# Designing a minibinder against HypA

The target is HypA, a bacterial nickel metallochaperone involved in hydrogenase maturation: MHELSIAHEIVETVRRYLPTGETKPVKRVSLRVGALNRLTPDSLRFCFEAASRGTVVEGAKLDIEETSGDEIRVVEFDLDDRSFP

The starting design is a 94-residue minibinder: NASLAFMNMAESVIERFKEAANENISEKFREIIIDAIADLAGLLKRELRKALRKRDKETVKRLRKIIKEAYEVAKKFTDDPDLFSFFRKILKIQ

This is the structural model for those sequences.
Amino acid sequence: MHELSIAHEIVETVRRYLPTGETKPVKRVSLRVGALNRLTPDSLRFCFEAASRGTVVEGAKLDIEETSGDEIRVVEFDLDDRSFP
Amino acid sequence: NASLAFMNMAESVIERFKEAANENISEKFREIIIDAIADLAGLLKRELRKALRKRDKETVKRLRKIIKEAYEVAKKFTDDPDLFSFFRKILKIQ
């Protein structure tokens, strides 16, 4: 288990859920991370910033909620939709 | 494909490490980068072995180039002989 591997998986998970051709940047990605994973949030944030470059996830803020247990799960993500409908 | 996405990510991550090498960074941040380089080396080893099993020569060639770049950037952050030995072993995998 390593922060970079997890960061890459997060980026790919978000990309899989986006509609084909989506061009709006992802603004924020919300995670639940179980304490048993022994992840360092600062390391995960750095790895995520680095791994997301060149993707629609680039520049997204990573919000981490620490929980008990061993889960690592993307709960939600927000698109940067500054335009009105 | 998953292999292309991984290689694109690895190249972007190395570029981020190179940027940090030109910055005035804290000791804590330096350790984060060294740990990330070690993580990347492990991922690159796994991906190289996968590409060799598939006989994907183009991916192998690109991965070896990425591994060499990761090794060179590691030298900018640490003198750790175990990390250097790990990189050298990966580059010898056939």
């Amino acid at each position: 288990m390593h922060e970079l591997s997890i960061a890459h998986e997060i980026v790919e998970t978000v990309r899989r859920y986006l509609p084909t051709g989506e061009t709006k940047p992802v603004k924020r990605v919300s995670l639940r991370v179980g304490a048993l994973n022994r992840l360092t949030p600062d390391s995960l944030r750095f790895c995520f910033e680095a791994a997301s470059r060149g993707t629609v996830v680039e520049g997204a803020k990573l919000d981490i909620e620490e929980t008990s247990g061993d889960e690592i799960r993307v709960v939600e993500f927000d698109l940067d939709d500054r335009s009105f409908p | 494909n998953a292999s292309l996405a991984f290689m694109n990510m690895a190249e972007s991550v190395i570029e981020r490490f190179k940027e940090a090498a030109n910055e005035n960074i804290s000791e804590k941040f330096r350790e984060i980068i060294i740990d990330a380089i070690a993580d990347l080396a492990g991922l690159l080893k796994r991906e190289l072995r996968k590409a060799l099993r598939k006989r994907d020569k183009e991916t192998v060639k690109r991965l070896r180039k990425i591994i060499k770049e990761a090794y060179e950037v590691a030298k900018k952050f640490t003198d750790d002989p175990d990390l250097f030995s790990f990189f050298r072993k990966i580059l010898k995998i056939q």

The site lies on the target's N-terminal stretch, including E3, L4, S5 and H8, and on the helix carrying D42, S43, F46, E49, A50 and A51, with R53 in the loop beyond. The binder faces it with helices 1 and 2.

All structures and binding effects described here are computed, and none has been measured. Each step makes substitutions in the binder and compares the variant with the baseline, the best design so far.

## 1. V13→D / F17→D

In binder helix 1, V13 rests against target L4, A50 and A51, and F17 against target F46. The variant ranks far worse, and the baseline stays. No reliable pose emerges, probably because burying carboxylates against a nonpolar surface strips them of water without offering them partners.

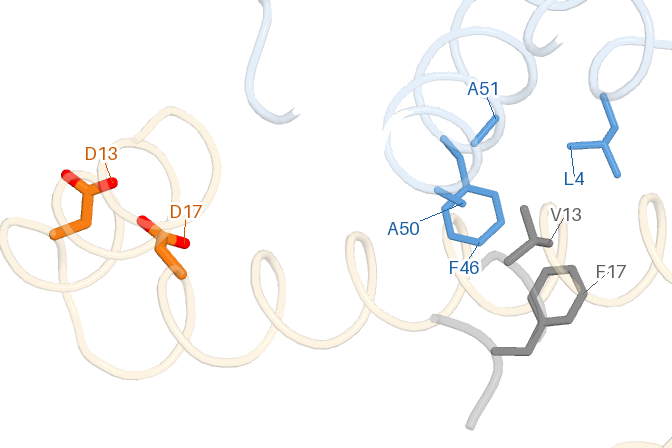
V13→D / F17→D overlaid on the baseline pose near target L4, F46, A50 and A51, with old side chains gray, new ones orange and target residues blue. Throughout, dashed lines are the polar contacts of just the one model drawn; the text follows the consensus of the predictions, so the two can differ.

## 2. R16→A / L40→H

Binder R16, in helix 1, lies along target F46, A50 and R53 and forms a salt bridge with E49. Binder L40, in helix 2, touches target L4. Predicted binding is greatly reduced, and the binder finds no dependable placement. Alanine can supply neither arginine's reach nor its charge, and histidine may fit poorly beside L4, but their effects cannot be separated.

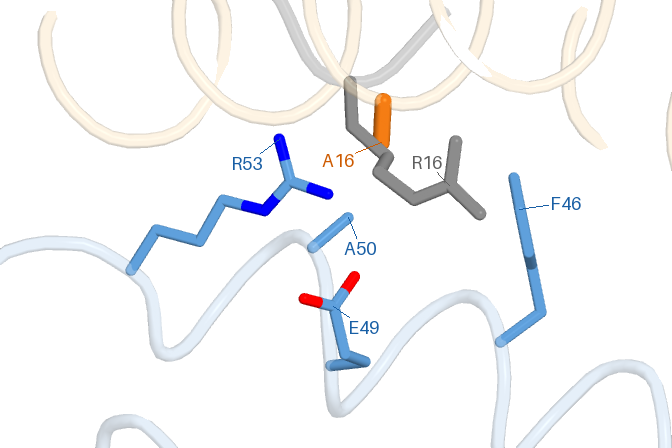
R16→A with target F46, E49, A50 and R53.

## 3. F6→Y / M9→W / D39→Q

In binder helix 1, F6 grazes target H8, while M9 sits against H8 and A51. Binder D39, in helix 2, is close to the like-charged target E3. This combination ranks worse.

Y6 now leans on target H8, and W9 adds contact with target L4 and a hydrogen bond to the A51 backbone. Q39 hydrogen-bonds to target E3 and the backbone of E3 and L4. However, binder V13 loses target L4 and A51. The bulky tryptophan may be crowding it out, so extra contacts need not mean a better fit.

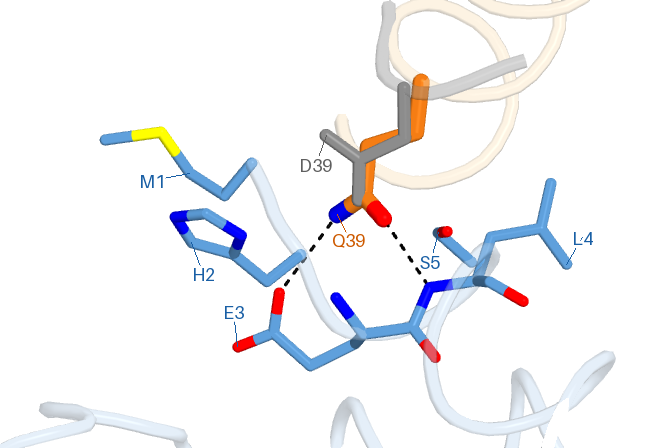
D39→Q with target M1, H2, E3, L4 and S5.

## 4. I32→V / D39→T / L43→F

Along binder helix 2, I32 touches target D42, S43 and F46, D39 is near target E3, and L43 meets target L4 and S5. The substitutions are predicted to destabilize the complex severely, leaving the pose uncertain. Shortening one packing residue while putting a rigid ring at another could spoil the fit, and threonine is a poor helix former.

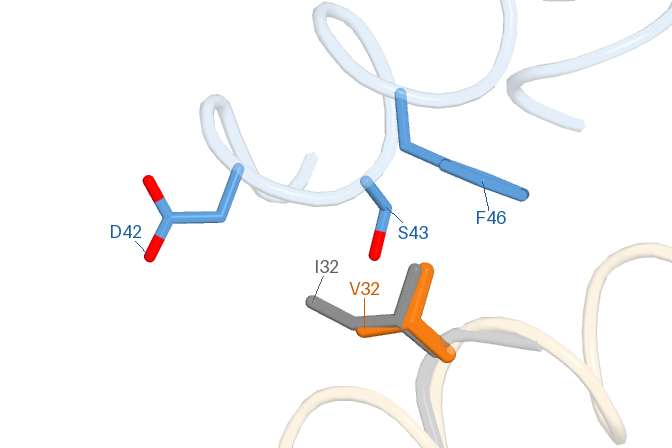
I32→V overlaid on the baseline pose, with target D42, S43 and F46.

## 5. R16→M / F29→W

Binder R16 pairs with target E49, and F29, in helix 2, contacts target F46. Predicted binding is reduced. M16 still lies along target F46, A50 and R53, and W29 still reaches F46, but the salt bridge is gone. Binder V13 also loses target A51, and binder L43 loses target L4. The missing charge and a shift caused by the larger ring are both plausible costs.

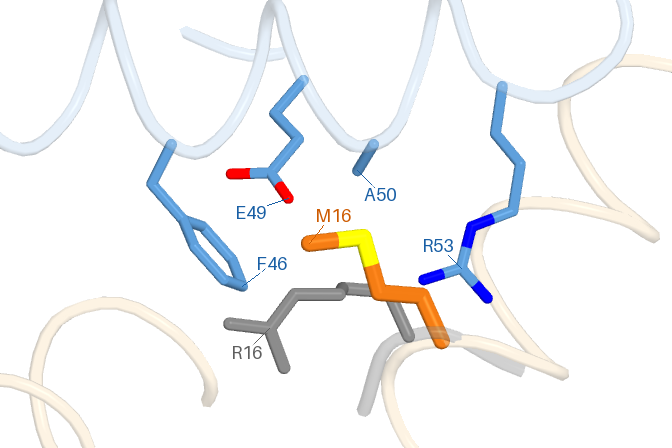
R16→M with target F46, E49, A50 and R53.

## 6. M9→H / F17→L

Binder M9 contacts target H8 and A51, and binder F17 contacts target F46. The pair ranks far below the baseline and yields no trustworthy pose. Leucine is nonpolar but lacks phenylalanine's flat face, while histidine is stiffer and more polar than methionine. Either could loosen helix 1 from the site.

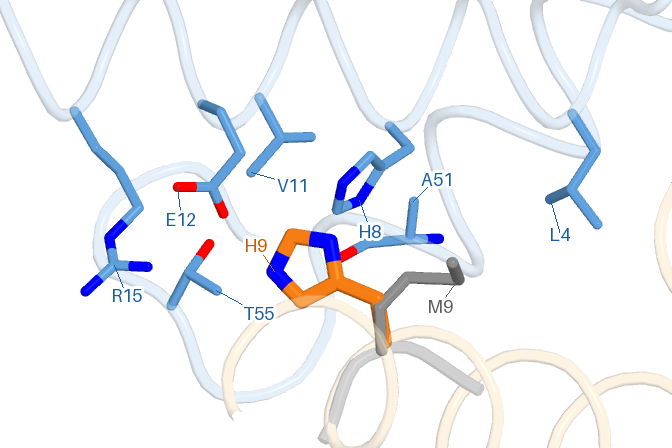
M9→H with target L4, H8, V11, E12, R15, A51 and T55.

## 7. F29→Y / L40→I

In binder helix 2, F29 meets target F46 and L40 meets target L4. Predicted binding drops sharply. Both new residues keep those partners, although binder R16 loses target F46 and binder I32 loses target D42. These modest shifts do not explain so large a loss. The added hydroxyl, or isoleucine's branching next to the backbone, may disturb packing within the binder.

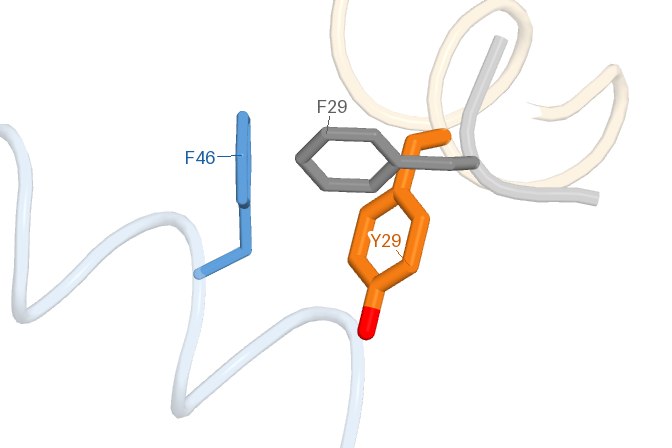
F29→Y with target F46.

## 8. I32→V / D39→N

Binder I32 spans target D42, S43 and F46, and binder D39 neighbours target E3. The variant ranks worse. N39 hydrogen-bonds to target S5 and the backbone of L4 and S5, but V32 reaches only target S43, and the salt bridge from binder K28 to target D42 disappears. Weaker packing around position 32 may outweigh the new hydrogen bonds, though neither substitution is tested alone.

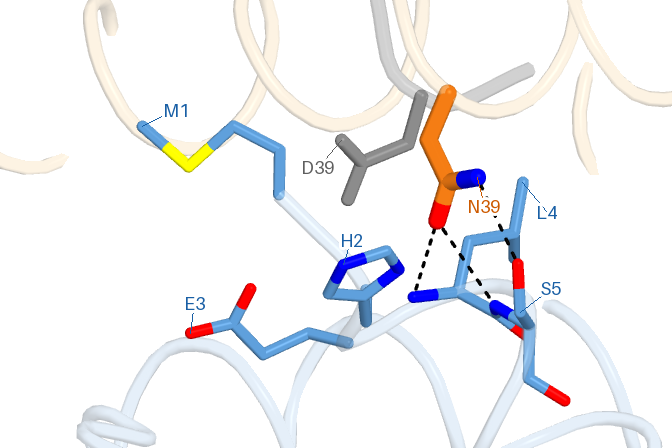
D39→N with target M1, H2, E3, L4 and S5.

## 9. F17→V / A36→I / L43→R

Binder F17 lies against target F46. In helix 2, A36 only brushes target L4, F46 and C47, and L43 contacts target L4 and S5. The complex is predicted to be strongly destabilized, with no settled pose. Alanine's light contact may reflect a tight space that cannot take isoleucine. Valine also removes a ring, and arginine brings a charge next to target L4.

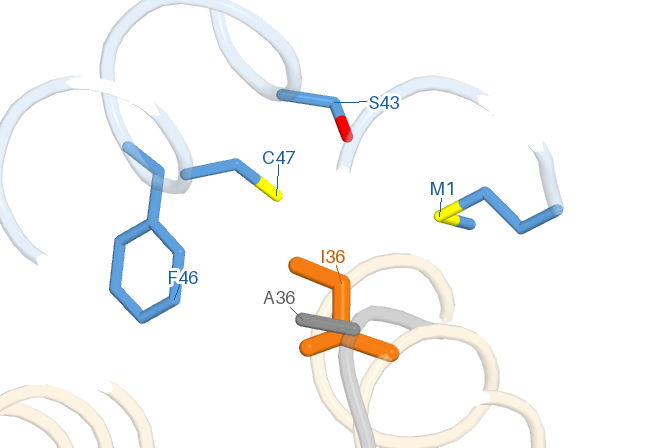
A36→I with target M1, S43, F46 and C47.

## 10. F6→N / F17→W / D39→K

Binder F6 skims target H8, F17 touches target F46, and D39 sits near target E3. This set ranks far worse, and its placement is unreliable. Lysine might seem a natural partner for E3, but any such benefit is not enough here. Tryptophan may be too large for position 17, and asparagine may weaken helix 1.

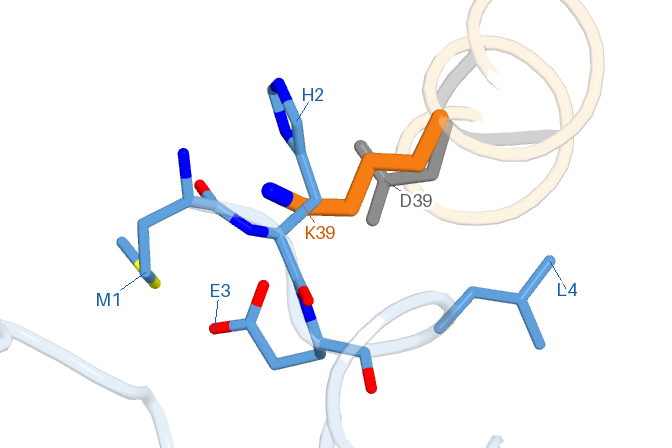
D39→K overlaid on the baseline pose, with target M1, H2, E3 and L4.

## 11. F17→I / D39→I

Before substitution, binder F17 faces target F46 and binder D39 faces target E3. Predicted binding is much reduced, and no convincing pose remains. Isoleucine probably cannot reproduce the ring packing at 17, and at 39 it cannot accept hydrogen bonds from the nearby target backbone.

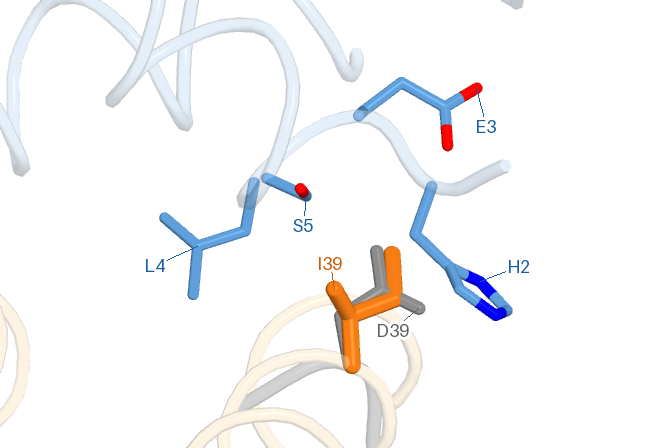
D39→I overlaid on the baseline pose, with target H2, E3, L4 and S5.

## 12. F17→M / I33→V / L40→N

Binder F17 and I33 both press on target F46, and binder L40 on target L4. The variant ranks worse. V33 and N40 keep their partners, while M17 makes only glancing contact with F46. Thinner cover of that ring is a likely cost. The pose survives, unlike with the earlier replacements of F17, perhaps because methionine is flexible enough to fill part of the space.

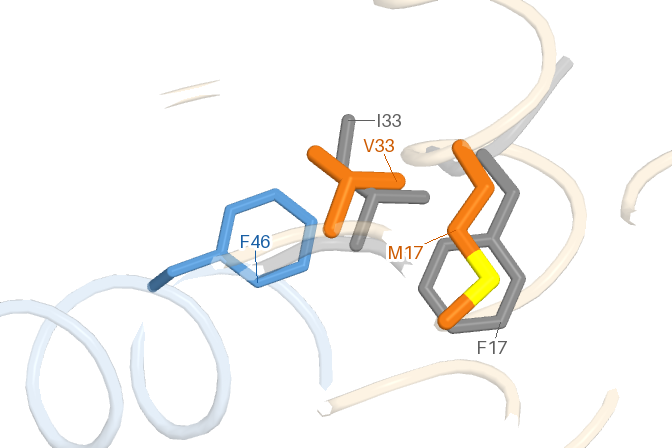
I33→V / F17→M with target F46.

## 13. V13→T / L40→I

Binder V13 nestles among target L4, A50 and A51, and binder L40 also touches L4. Together the substitutions are predicted to destabilize the complex greatly, and the pose becomes uncertain. Threonine keeps valine's shape but puts a hydroxyl into a nonpolar patch. L40→I also appears in the large loss of step 7. Since asparagine at 40 accompanies a smaller loss, branching may matter more there than polarity.

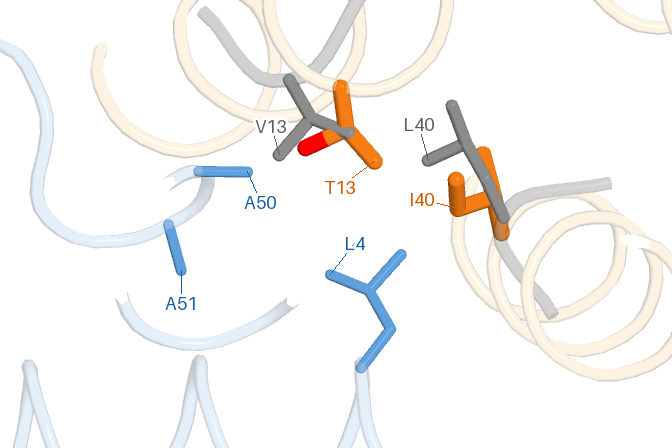
V13→T / L40→I with target L4, A50 and A51.

## 14. M9→Q / S12→D / D39→G

Binder M9 contacts target H8 and A51, S12 in helix 1 grazes target A50 and R53, and D39 is near target E3. The result ranks far worse. The binder adopts a different pose, in which Q9 touches target F46 and hydrogen-bonds to the D42 backbone, D12 has no steady partner, and G39 brushes target A50 and R53. A more polar helix 1 and a glycine in helix 2 may undermine the original arrangement.

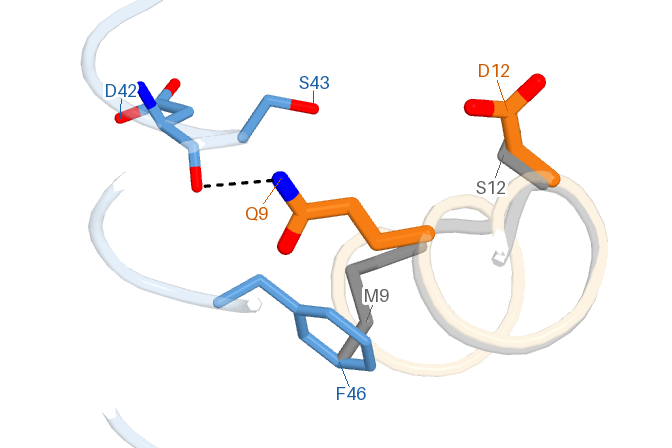
M9→Q / S12→D with target D42, S43 and F46, the baseline binder overlaid on the variant's pose.

## 15. A5→Y / S12→W / F17→Y

In binder helix 1, A5 lightly touches target H8, E12 and R15, S12 lightly touches target A50 and R53, and F17 rests on target F46. Predicted binding falls steeply, with no credible pose. Large rings at the formerly small positions may hold the helix off the target, and tyrosine adds a hydroxyl that may be hard to bury.

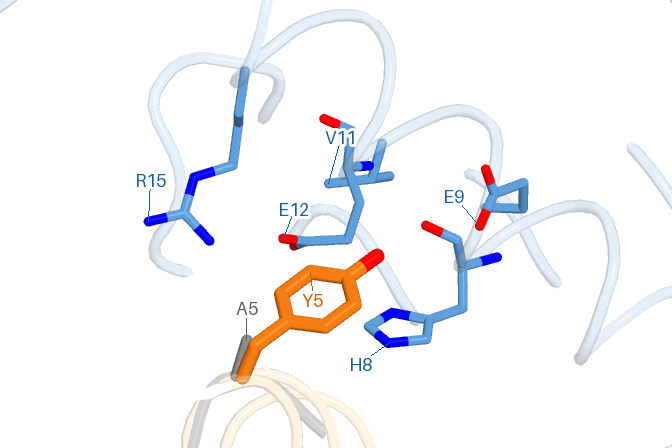
A5→Y overlaid on the baseline pose, with target H8, E9, V11, E12 and R15.

## 16. R16→Q / I33→M / L43→I

Binder R16 bridges to target E49, I33 contacts target F46, and L43 contacts target L4 and S5. The variant ranks far lower. The binder is repositioned, with Q16 hydrogen-bonding to target E3, M33 on target L4, and I43 just reaching target F46. Losing the salt bridge while reshaping the packing of helix 2 probably removes what holds the original orientation.

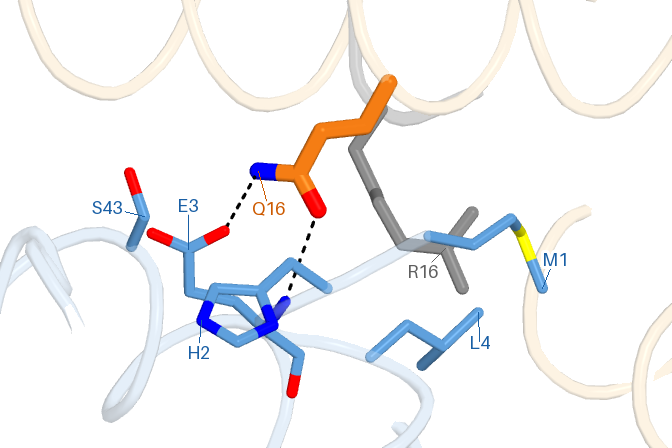
R16→Q with target M1, H2, E3, L4 and S43, the baseline binder overlaid on the variant's pose.

## 17. D35→M / K45→E

Neither D35 nor K45, both in binder helix 2, has a steady contact with the target. Predicted binding is improved, and this variant becomes the baseline.

M35 brushes target M1, while E45 makes no steady contact. Binder D39 now touches target L4, hydrogen-bonds to its backbone and no longer sits close to target E3. Binder S12 gains a hydrogen bond to the target R53 backbone. Removing a negative charge one turn from D39 may let it settle against the target, but an indirect contribution from E45 cannot be excluded.

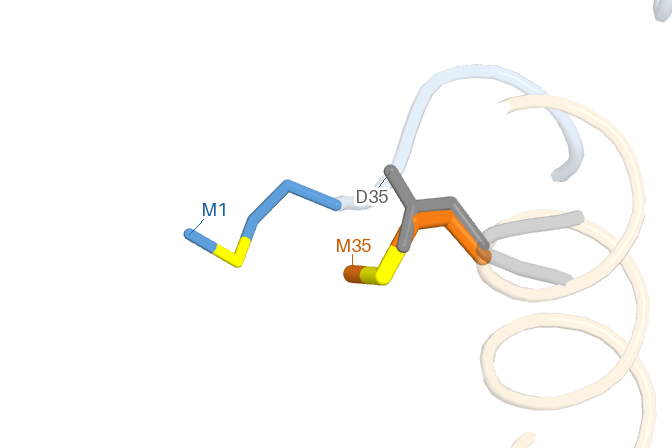
D35→M with target M1.

## 18. N1→S / S12→A / L43→M

Binder N1, in the terminal loop, has no steady target contact. Binder S12 now hydrogen-bonds to the target R53 backbone, and L43 lies against target L4 and S5. The variant ranks better, and its substitutions are carried forward.

S1 remains without a partner, A12 gives up the hydrogen bond and grazes target A50 and R53, and M43 keeps leucine's partners. These contacts do not explain the gain by themselves. Alanine may stabilize helix 1, and methionine may adapt to the surface better than leucine or the phenylalanine, arginine and isoleucine tried earlier.

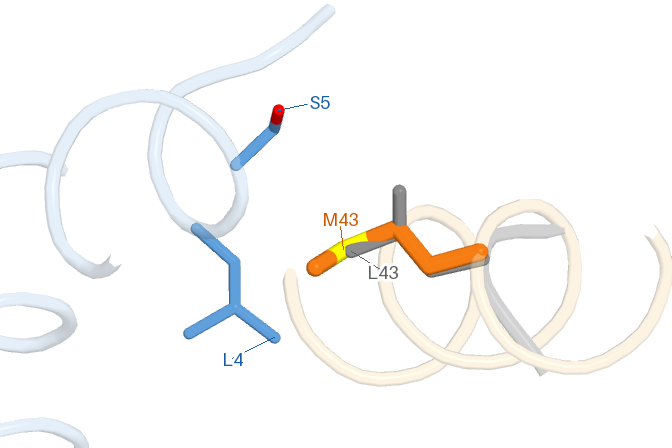
L43→M with target L4 and S5.

## The resulting design

The best design overall comes from step 18: SASLAFMNMAEAVIERFKEAANENISEKFREIIIMAIADLAGMLERELRKALRKRDKETVKRLRKIIKEAYEVAKKFTDDPDLFSFFRKILKIQ

It carries N1→S / S12→A / D35→M / L43→M / K45→E, ranks far better than the start, and has a confidently predicted interface. Binder M35 now rests against target M1, and binder D39 hydrogen-bonds to the backbone of target E3, L4 and S5.

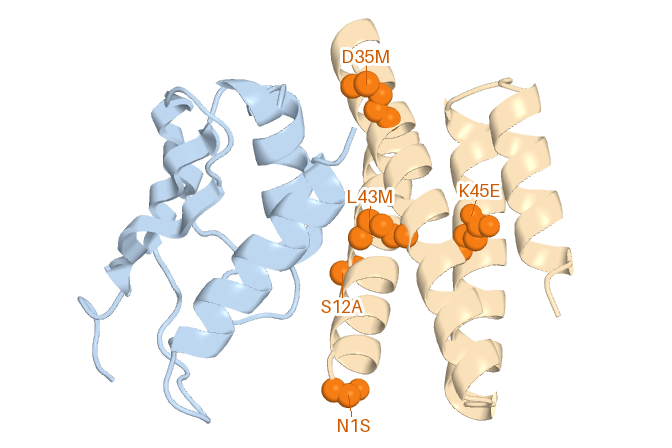
The final complex, with the target pale blue, the binder pale orange and side chains that differ from the start as orange spheres.

## What this target wants from a binder

The predictions favor closely fitted nonpolar side chains around target F46 and L4. Binder F17, F29, I32 and I33 cover F46, while V13, L40 and M43 cover L4, and M9 lies against target H8 and A51. Small residues appear to suit binder positions 5, 12 and 36, and flexible methionine suits 35 and 43.

At the edges, the predictions favor binder R16 paired with target E49, and the best design also keeps binder E19 paired with target R53. Binder D39 is worth keeping despite the nearby target E3, since it accepts backbone hydrogen bonds at the start of the target's first helix.

The predictions disfavor charged or polar residues at binder position 13, replacing F17, shortening I32, isoleucine at 40, and added bulk where the helices approach the target closely. Because every substitution is tested alongside others, these preferences are inferences from combined effects.